# Shaping an antibody Fv against a phage thioredoxin

The target was TrxA, a thioredoxin-type thiol-disulfide isomerase from an uncultured Caudovirales phage.

Target sequence: MNMKILKFSASWCGPCKMLSMTIKGIEDQIPYPVEEIDIDVNTEMAQKYSIRGVPTMVLVDGDKEVKRKVGAMTTPELKQFLSI

Starting Fv: VH: QVQLVQSGGEVKKPGASVKVSCKASGYGYTSKIVSWVRQAPGQGLEWMGWINLIKGNTKYAQKVQGRVSMTIDTHTSTANMELRSLRSDDTAVYYCAKEVFEETTYYFYDAELVWGQGTTVTVSS VL: DVVMTQSPLSLPVTLGQPASISCRSSQSLLLSDGDNLLSWFQQRPGQSPRRLIYKGSSRASGVPDRFSGSGSGTDFTLKISRVEAEDVGVYYCMQDKKGRLTFGGGTKVEIK

Predicted structure:
């Protein structure tokens, strides 16, 4: 399995910063690499995954989408999303 | 409050080209994407494509692929759409559109869609 | 591209009665989180289009609650519970899967 997390964000997005803090708070428990994607810079990736809001976390296996969540998450919500 | 101001209407002959401009004015935070949509007389809305105002990259609808070019003029901060090899069925009102959102909103889904006033292009011999 | 098919093309309605508009997509618009990439627009005579519904069923800000969207995947419905005079116009569904937009052919709502 080639799992990673795509975190779609934007520089103007306050909730994106909140999610980054939540991720940092449990970073040692996160089983996948997290790739940050700015939707204003990397339009092709945002369009490939049909991103219509930020932050959006997408768990992928290679190019296949496994699941996604729109919005900032609390630590329990993030753990549920990660299945940890 | 954001407004999209488009260039004036044009009458063209078949085989010619037309260039429609779109400039945002006013205050507000908008998406970096400008979309172009046209509407032929008595017909529905037809998406033509979009341009990213930062990167300049584009995506075009299949029906107009090869005949359309979308660009940004960085000197005037203006999005442009050029349609070449005009045919009578290109007669339409051409709109630009952007999503506008409040700085406290982080979902595009509920963003307001602002349209330009429209530019009428008439293709006749 | 995803093809969007609307029905009916013309919908004469009596004031105060319900109206229902159908939209079908050639591909599923359902995302892995359960949201749909489907919007409904209203275009009043002589005006630019206005978004009514996003995510298939969520009402946009300032849109009266007599408008509702339902459906998922490939089949979607816009309902107006009680048609008012200002509801006259053409209604479009739209999808934006992978950043490529397509519109349905439109449904013209008229008072009969």
């Amino acid at each position: 399995m080639n799992m990673k997390i795509l975190k779609f964000s934007a520089s103007w997005c306050g909730p994106c910063k909140m999610l980054s803090m939540t991720i940092k708070g449990i970073e040692d428990q996160i089983p996948y690499p997290v790739e940050e994607i700015d939707i204003d810079v990397n339009t092709e990736m945002a369009q490939k995954y049909s991103i219509r809001g930020v932050p959006t976390m997408v768990l992928v296996d290679g190019d296949k989408e496994v699941k996604r969540k729109v919005g900032a998450m609390t630590t329990p919500e993030l753990k549920q999303f990660l299945s940890i | 409050q954001v407004q999209l101001v488009q260039s004036g209407g044009e009458v063209k002959k078949p085989g010619a080209s037309v260039k429609v401009s779109c400039k945002a004015s006013g205050y507000g935070y908008t998406s970096k994407i400008v979309s172009w949509v046209r509407q032929a007389p008595g017909q529905g809305l037809e998406w033509m494509g979009w341009i990213n105002l930062i990167k300049g990259n584009t995506k075009y609808a299949q029906k107009v692929q090869g005949r359309v070019s979308m660009t940004i003029d960085t000197h005037t901060s203006t999005a442009n759409m050029e349609l070449r090899s005009l045919r009578s069925d290109d007669t339409a009102v051409y709109y630009c559109a952007k999503e506008v959102f409040e700085e406290t909103t982080y979902y595009f889904y509920d963003a307001e869609l602002v349209w330009g006033q429209g530019t009428t292009v008439t293709v006749s011999s | 591209d995803v093809v969007m098919t609307q029905s009916p093309l013309s919908l004469p309605v009596t004031l105060g009665q319900p109206a229902s508009i159908s939209c079908r997509s050639s591909q599923s618009l359902l995302l892995s989180d359960g949201d749909n990439l489907l919007s409904w627009f209203q275009q009043r005579p002589g005006q630019s289009p206005r978004r009514l519904i996003y995510k298939g069923s969520s009402r946009a800000s300032g849109v009266p609650d007599r408008f509702s969207g339902s459906g998922s995947g490939t089949d979607f419905t816009l309902k107006i519970s009680r048609v008012e005079a200002e509801d006259v116009g053409v209604y479009y569904c739209m999808q934006d899967k992978k950043g490529r937009l397509t519109f349905g052919g439109g449904t013209k709502v008229e008072i009969k």

The site ran from the W12–C13–G14–P15 motif, across a polar stretch between I39 and K48 and the loop carrying R52, to the segment from E65 to A72. Numbering is sequential along each chain. Binder residues are marked VH or VL, and unmarked residues belong to the target. All structures and outcomes here were computed, and none was measured.

## 1. VH F101→Y

Predicted binding was essentially unchanged from the starting design, which was retained. This CDR-H3 ring lay against W12 with or without the hydroxyl, which found no partner on the target. Elsewhere, VH N52 lost its hydrogen bond to the D40 backbone.

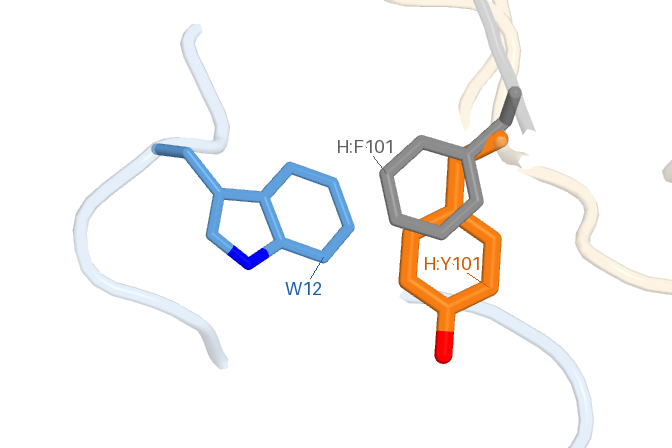
VH F101→Y beside W12, with the old side chain in gray, the new one in orange and target residues in blue. Only one of the repeated predictions is pictured each time, with dashes for its possible hydrogen bonds; the discussion ignores those that don't recur across predictions.

## 2. VH N57→M

The predicted effect was positive, and this candidate became the best design so far. In CDR-H2, asparagine had only grazed T43 and E44, whereas methionine packed against both. Its longer, flexible side chain probably reached the nonpolar carbons of these helix residues.

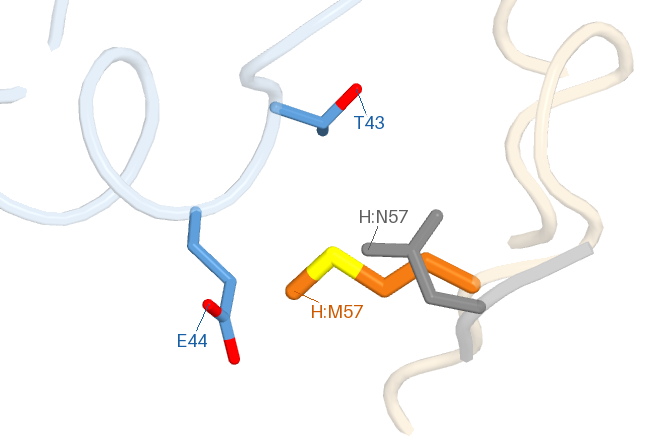
VH N57→M with T43 and E44.

## 3. VL G99→S

Predicted binding was much weaker, and the mutation was dropped. The CDR-L3 glycine had made a backbone hydrogen bond to Q47, while serine merely rested against it. The backbone bond to S50 passed from VL K98 to VL K97, and VL L37 lost its packing on S50, suggesting an unfavorable shift of the loop.

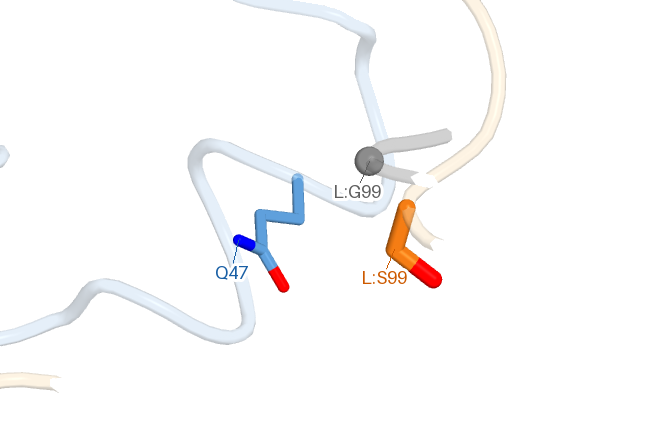
VL G99→S next to Q47.

## 4. VH Y107→W

This mutation had a negative predicted effect and was not kept. In the best design so far, the CDR-H3 tyrosine only brushed G53 and V54. Tryptophan packed on V70 and G71, and VH F108 gained a backbone hydrogen bond with R52. These added contacts did not explain the loss.

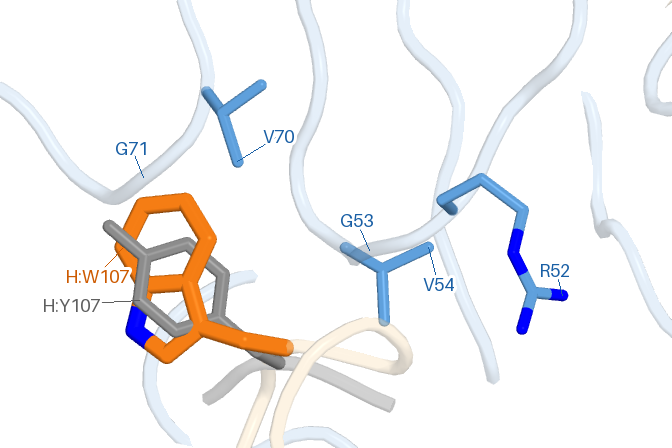
VH Y107→W among R52, G53, V54, V70 and G71.

## 5. VH F101→Y

Tried again, now alongside VH M57, this mutation made no appreciable difference to predicted binding. The ring still lay on W12, while VH Y109 gained packing on I51 and a hydrogen bond to its backbone. Either aromatic residue seemed to suit W12, and phenylalanine stayed.

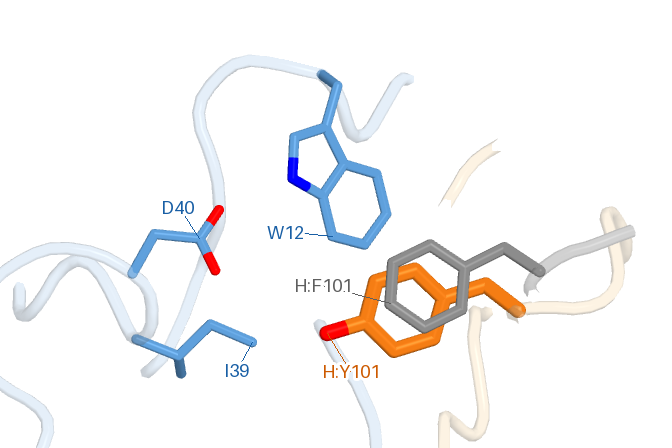
VH F101→Y with W12, I39 and D40.

## 6. VL G99→H

The predicted effect was roughly neutral, so glycine remained. Histidine gave up the backbone bond to Q47 but packed on A46 and Q47 and hydrogen-bonded to the I51 backbone. VH W50 lost its packing on T43, and VH N52 its hydrogen bond to that residue. Unlike serine, histidine left the neighboring S50 contacts intact, which may be why it was tolerated.

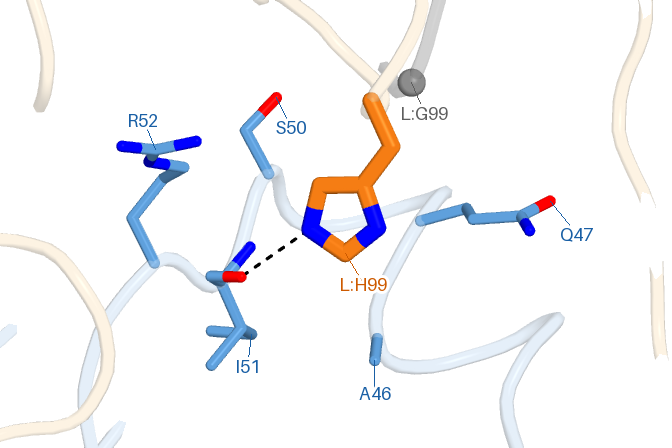
VL G99→H with A46, Q47, S50, I51 and R52.

## 7. VL D33→E

Predicted binding became far weaker, and the candidate was set aside. The CDR-L1 aspartate had packed on R68, and glutamate reached V70 as well. VH Y109 gained contact with I51, but VL S32 no longer packed on E65. Since the charge was unchanged, the extra length may have unsettled the loop's fit along this strand.

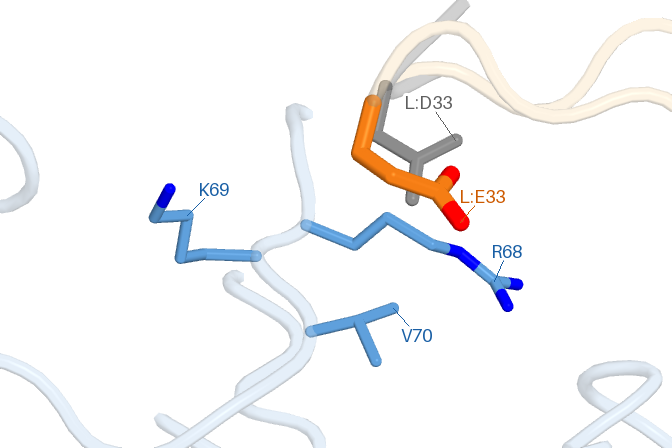
VL D33→E against R68, K69 and V70.

## 8. VH Y107→N

The result was weaker predicted binding, and tyrosine was retained. Asparagine skimmed R52 and G53, much as tyrosine had skimmed G53 and V54, so the contacts offered little explanation. With both a larger and a smaller replacement faring worse, tyrosine may have helped shape CDR-H3 itself.

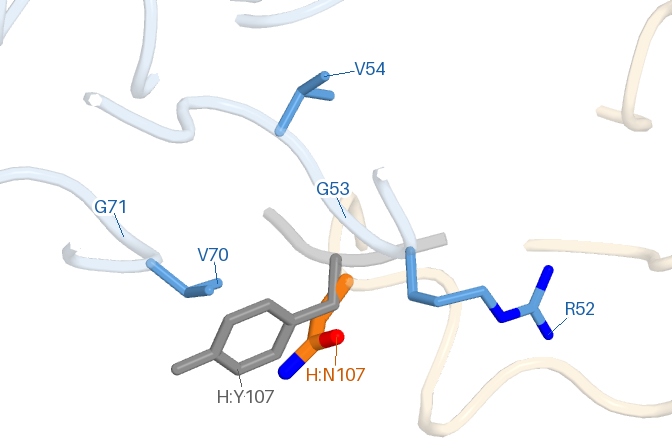
VH Y107→N with R52, G53, V54, V70 and G71.

## 9. VH W50→Y

The predicted effect was negative, leaving the best design so far unchanged. The CDR-H2 tryptophan had covered T43 and Q47, whereas tyrosine reached only T43, and VH M57 lost its own contact with T43. VH Y106 gained a backbone hydrogen bond with V54, but this apparently did not replace the broad indole's coverage of the helix.

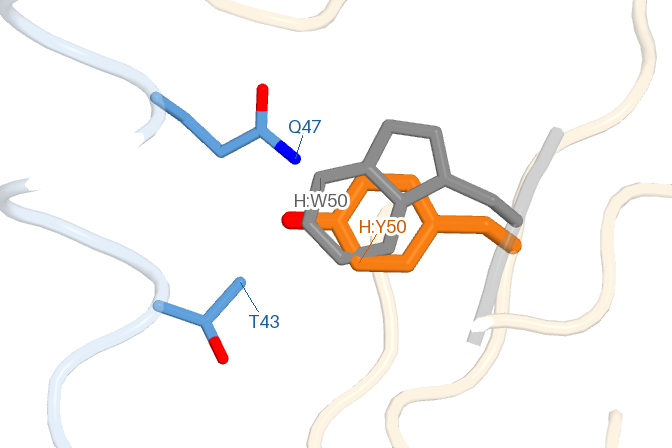
VH W50→Y facing T43 and Q47.

## 10. VH Y106→Q

Predicted binding stayed about level, and the mutation was not adopted. The CDR-H3 tyrosine had packed on P15 and G71. Glutamine kept P15, paired its backbone with that of V54 and hydrogen-bonded to the A72 backbone.

Nearby, VH E103 gained a backbone bond with G14, while VH F108 packed on V54 and took over the backbone bond with R52 from VH Y109. The loop seemed to have found a different but comparable arrangement.

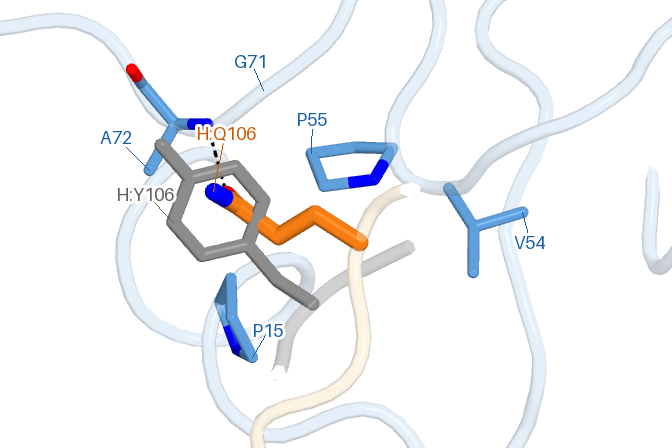
VH Y106→Q among P15, V54, P55, G71 and A72.

## 11. VL S32→E

This candidate showed a strongly negative predicted effect and was discarded. The CDR-L1 serine had hydrogen-bonded to E65 and to the R68 backbone. Glutamate preserved the packing on E65 and K67 but lost those bonds. Replacing a small hydroxyl donor with a carboxylate probably also introduced repulsion from E65.

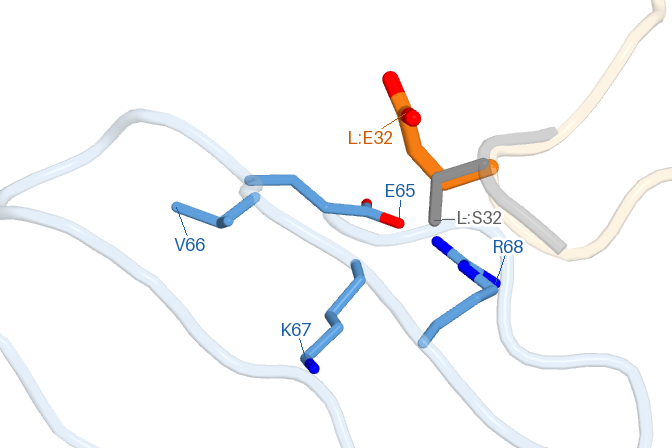
VL S32→E alongside E65, V66, K67 and R68.

## 12. VH Y106→E

Predicted binding was stronger, and the mutation joined VH M57 in the best design so far. Tyrosine's packing on P15 and G71 gave way to a hydrogen bond between the glutamate backbone and that of A72, while VH Y109 lost its backbone bond with R52.

CDR-H3 may have settled into a better position. The contacts did not reveal why glutamate outdid glutamine, however, as no salt bridge appeared for the new charge.

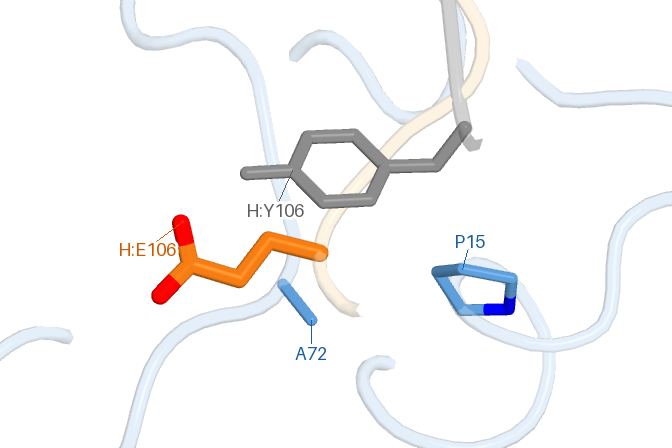
VH Y106→E with P15 and A72, the old binder laid onto the new pose.

## 13. VH T104→V

The predicted effect was large and negative, so threonine stayed. It had sat in CDR-H3 at the fringe of P15, whereas valine packed on W12. VH Y29 lost its contact with W12, and VH I54 gained one with D40. Exchanging the hydroxyl for a methyl may have drawn the loop toward W12 at the expense of that aromatic contact.

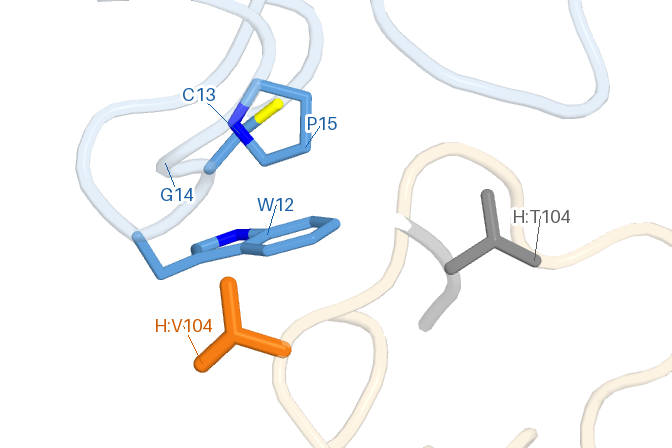
VH T104→V near W12, C13, G14 and P15, the old binder laid onto the new pose.

## 14. VH M57→Y

Tyrosine gave weaker predicted binding and was not carried forward. It packed on E44 but lost the T43 contact that methionine had made. A rigid ring was presumably less able to follow the helix surface, consistent with the earlier advantage of methionine over asparagine.

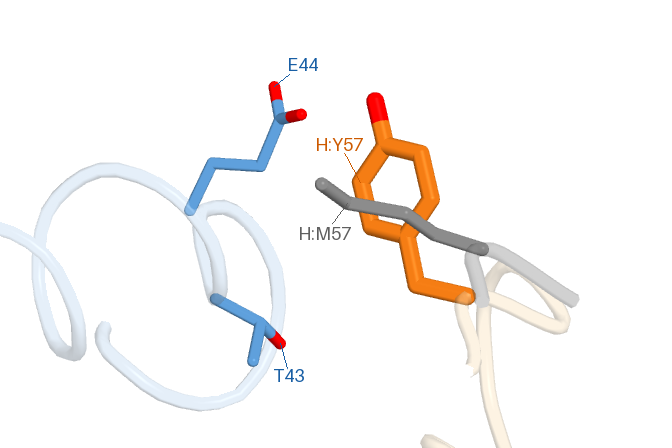
VH M57→Y with T43 and E44.

## 15. VH I54→R

Here the predicted effect was negative, and isoleucine was kept. This CDR-H2 position went from slight contact with D40 to packing against it, but arginine formed no salt bridge. Its charge may have been costly to accommodate without such a pairing.

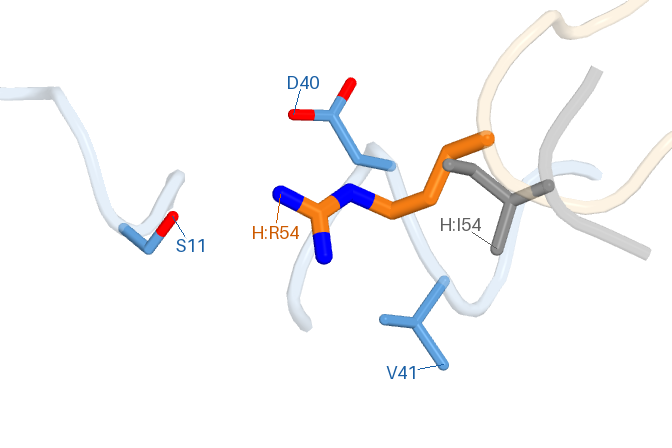
VH I54→R near S11, D40 and V41.

## 16. VL G99→P

Predicted binding was markedly weaker, and the candidate was rejected. Proline, which has no backbone NH, packed on Q47 without the hydrogen bond. As with serine, the S50 bond moved from VL K98 to VL K97 and VL L37 lost S50; VH M57 also lost T43. Histidine had spared the S50 contacts, so their disruption was a plausible shared cause of the serine and proline results.

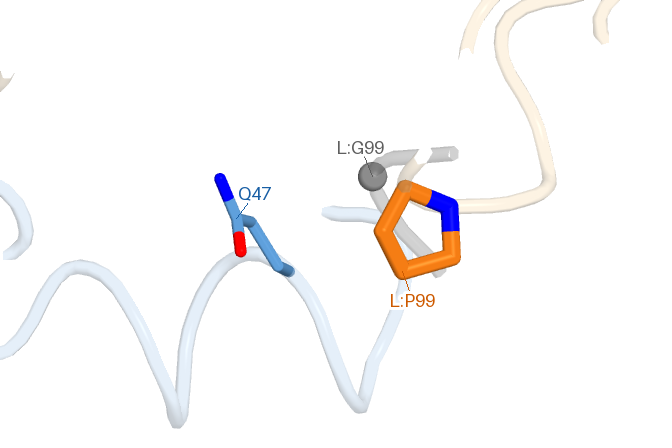
VL G99→P beside Q47.

## 17. VH E99→D

The mutation had a strongly negative predicted effect and was not retained. The CDR-H3 glutamate had formed a salt bridge with R52, while aspartate made no lasting contact with the target. Shorter by one methylene, it probably could not reach the arginine.

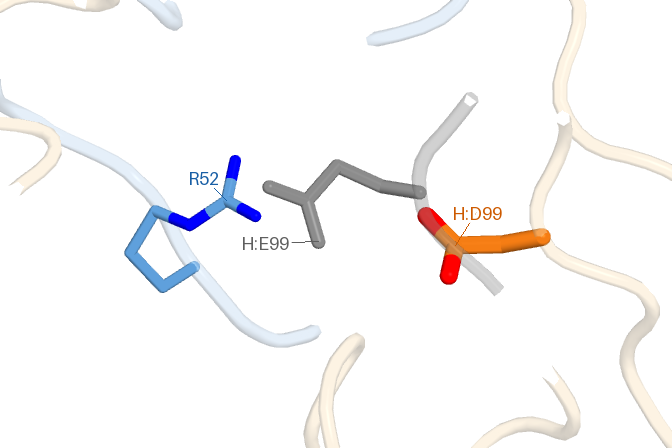
VH E99→D with R52.

## The final design

The best design overall was candidate 12, carrying VH N57→M + VH Y106→E. Its predicted binding was much stronger than that of the starting Fv, and its interface was modelled with confidence.

Final Fv: VH: QVQLVQSGGEVKKPGASVKVSCKASGYGYTSKIVSWVRQAPGQGLEWMGWINLIKGMTKYAQKVQGRVSMTIDTHTSTANMELRSLRSDDTAVYYCAKEVFEETTEYFYDAELVWGQGTTVTVSS VL: DVVMTQSPLSLPVTLGQPASISCRSSQSLLLSDGDNLLSWFQQRPGQSPRRLIYKGSSRASGVPDRFSGSGSGTDFTLKISRVEAEDVGVYYCMQDKKGRLTFGGGTKVEIK

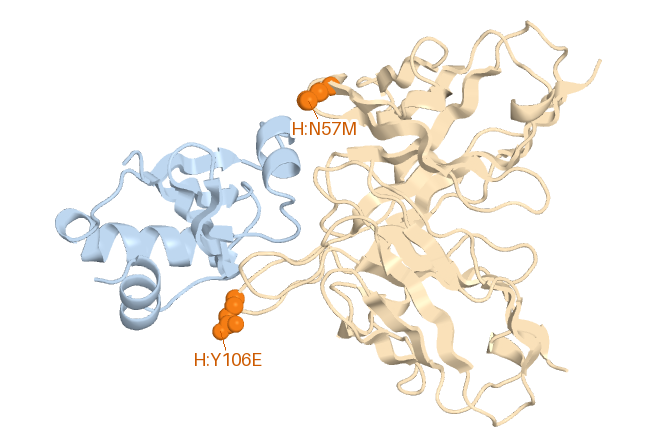
The whole final complex, with the target in pale blue, the binder in pale orange and the side chains that differ from the start as orange spheres.

## What the predictions favor against TrxA

The predictions favored acidic side chains within reach of R52. In the final model, VH E99, VH D110 and VL D96 formed salt bridges with it, despite the like charge of VL R51 nearby. Only VH E99 was varied, and there glutamate's length appeared essential.

The helix bearing T43, E44 and Q47 favored a broad tryptophan at VH 50 and a flexible methionine at VH 57, with tyrosine poorer at both. W12 was covered by the aromatic VH Y29, VH F101 and VH F108. In CDR-H3, the preferred residues were polar threonine at VH 104, glutamate at VH 106, whose backbone paired with A72, and tyrosine at VH 107.

Along E65 to R68, the predictions favored the short polar side chains of VL S32 and VL D33. Backbone bonds from VL K98 and VL G99 held S50 and Q47, and histidine was an acceptable alternative to that glycine.

The changes to avoid were glutamate at VL 32 or VL 33, serine or proline at VL 99, aspartate at VH 99, valine at VH 104, arginine at VH 54, and tryptophan or asparagine at VH 107. Extra contact alone was a poor guide to predicted binding, and preserving the existing hydrogen bonds, salt bridges and packing was generally the safer course.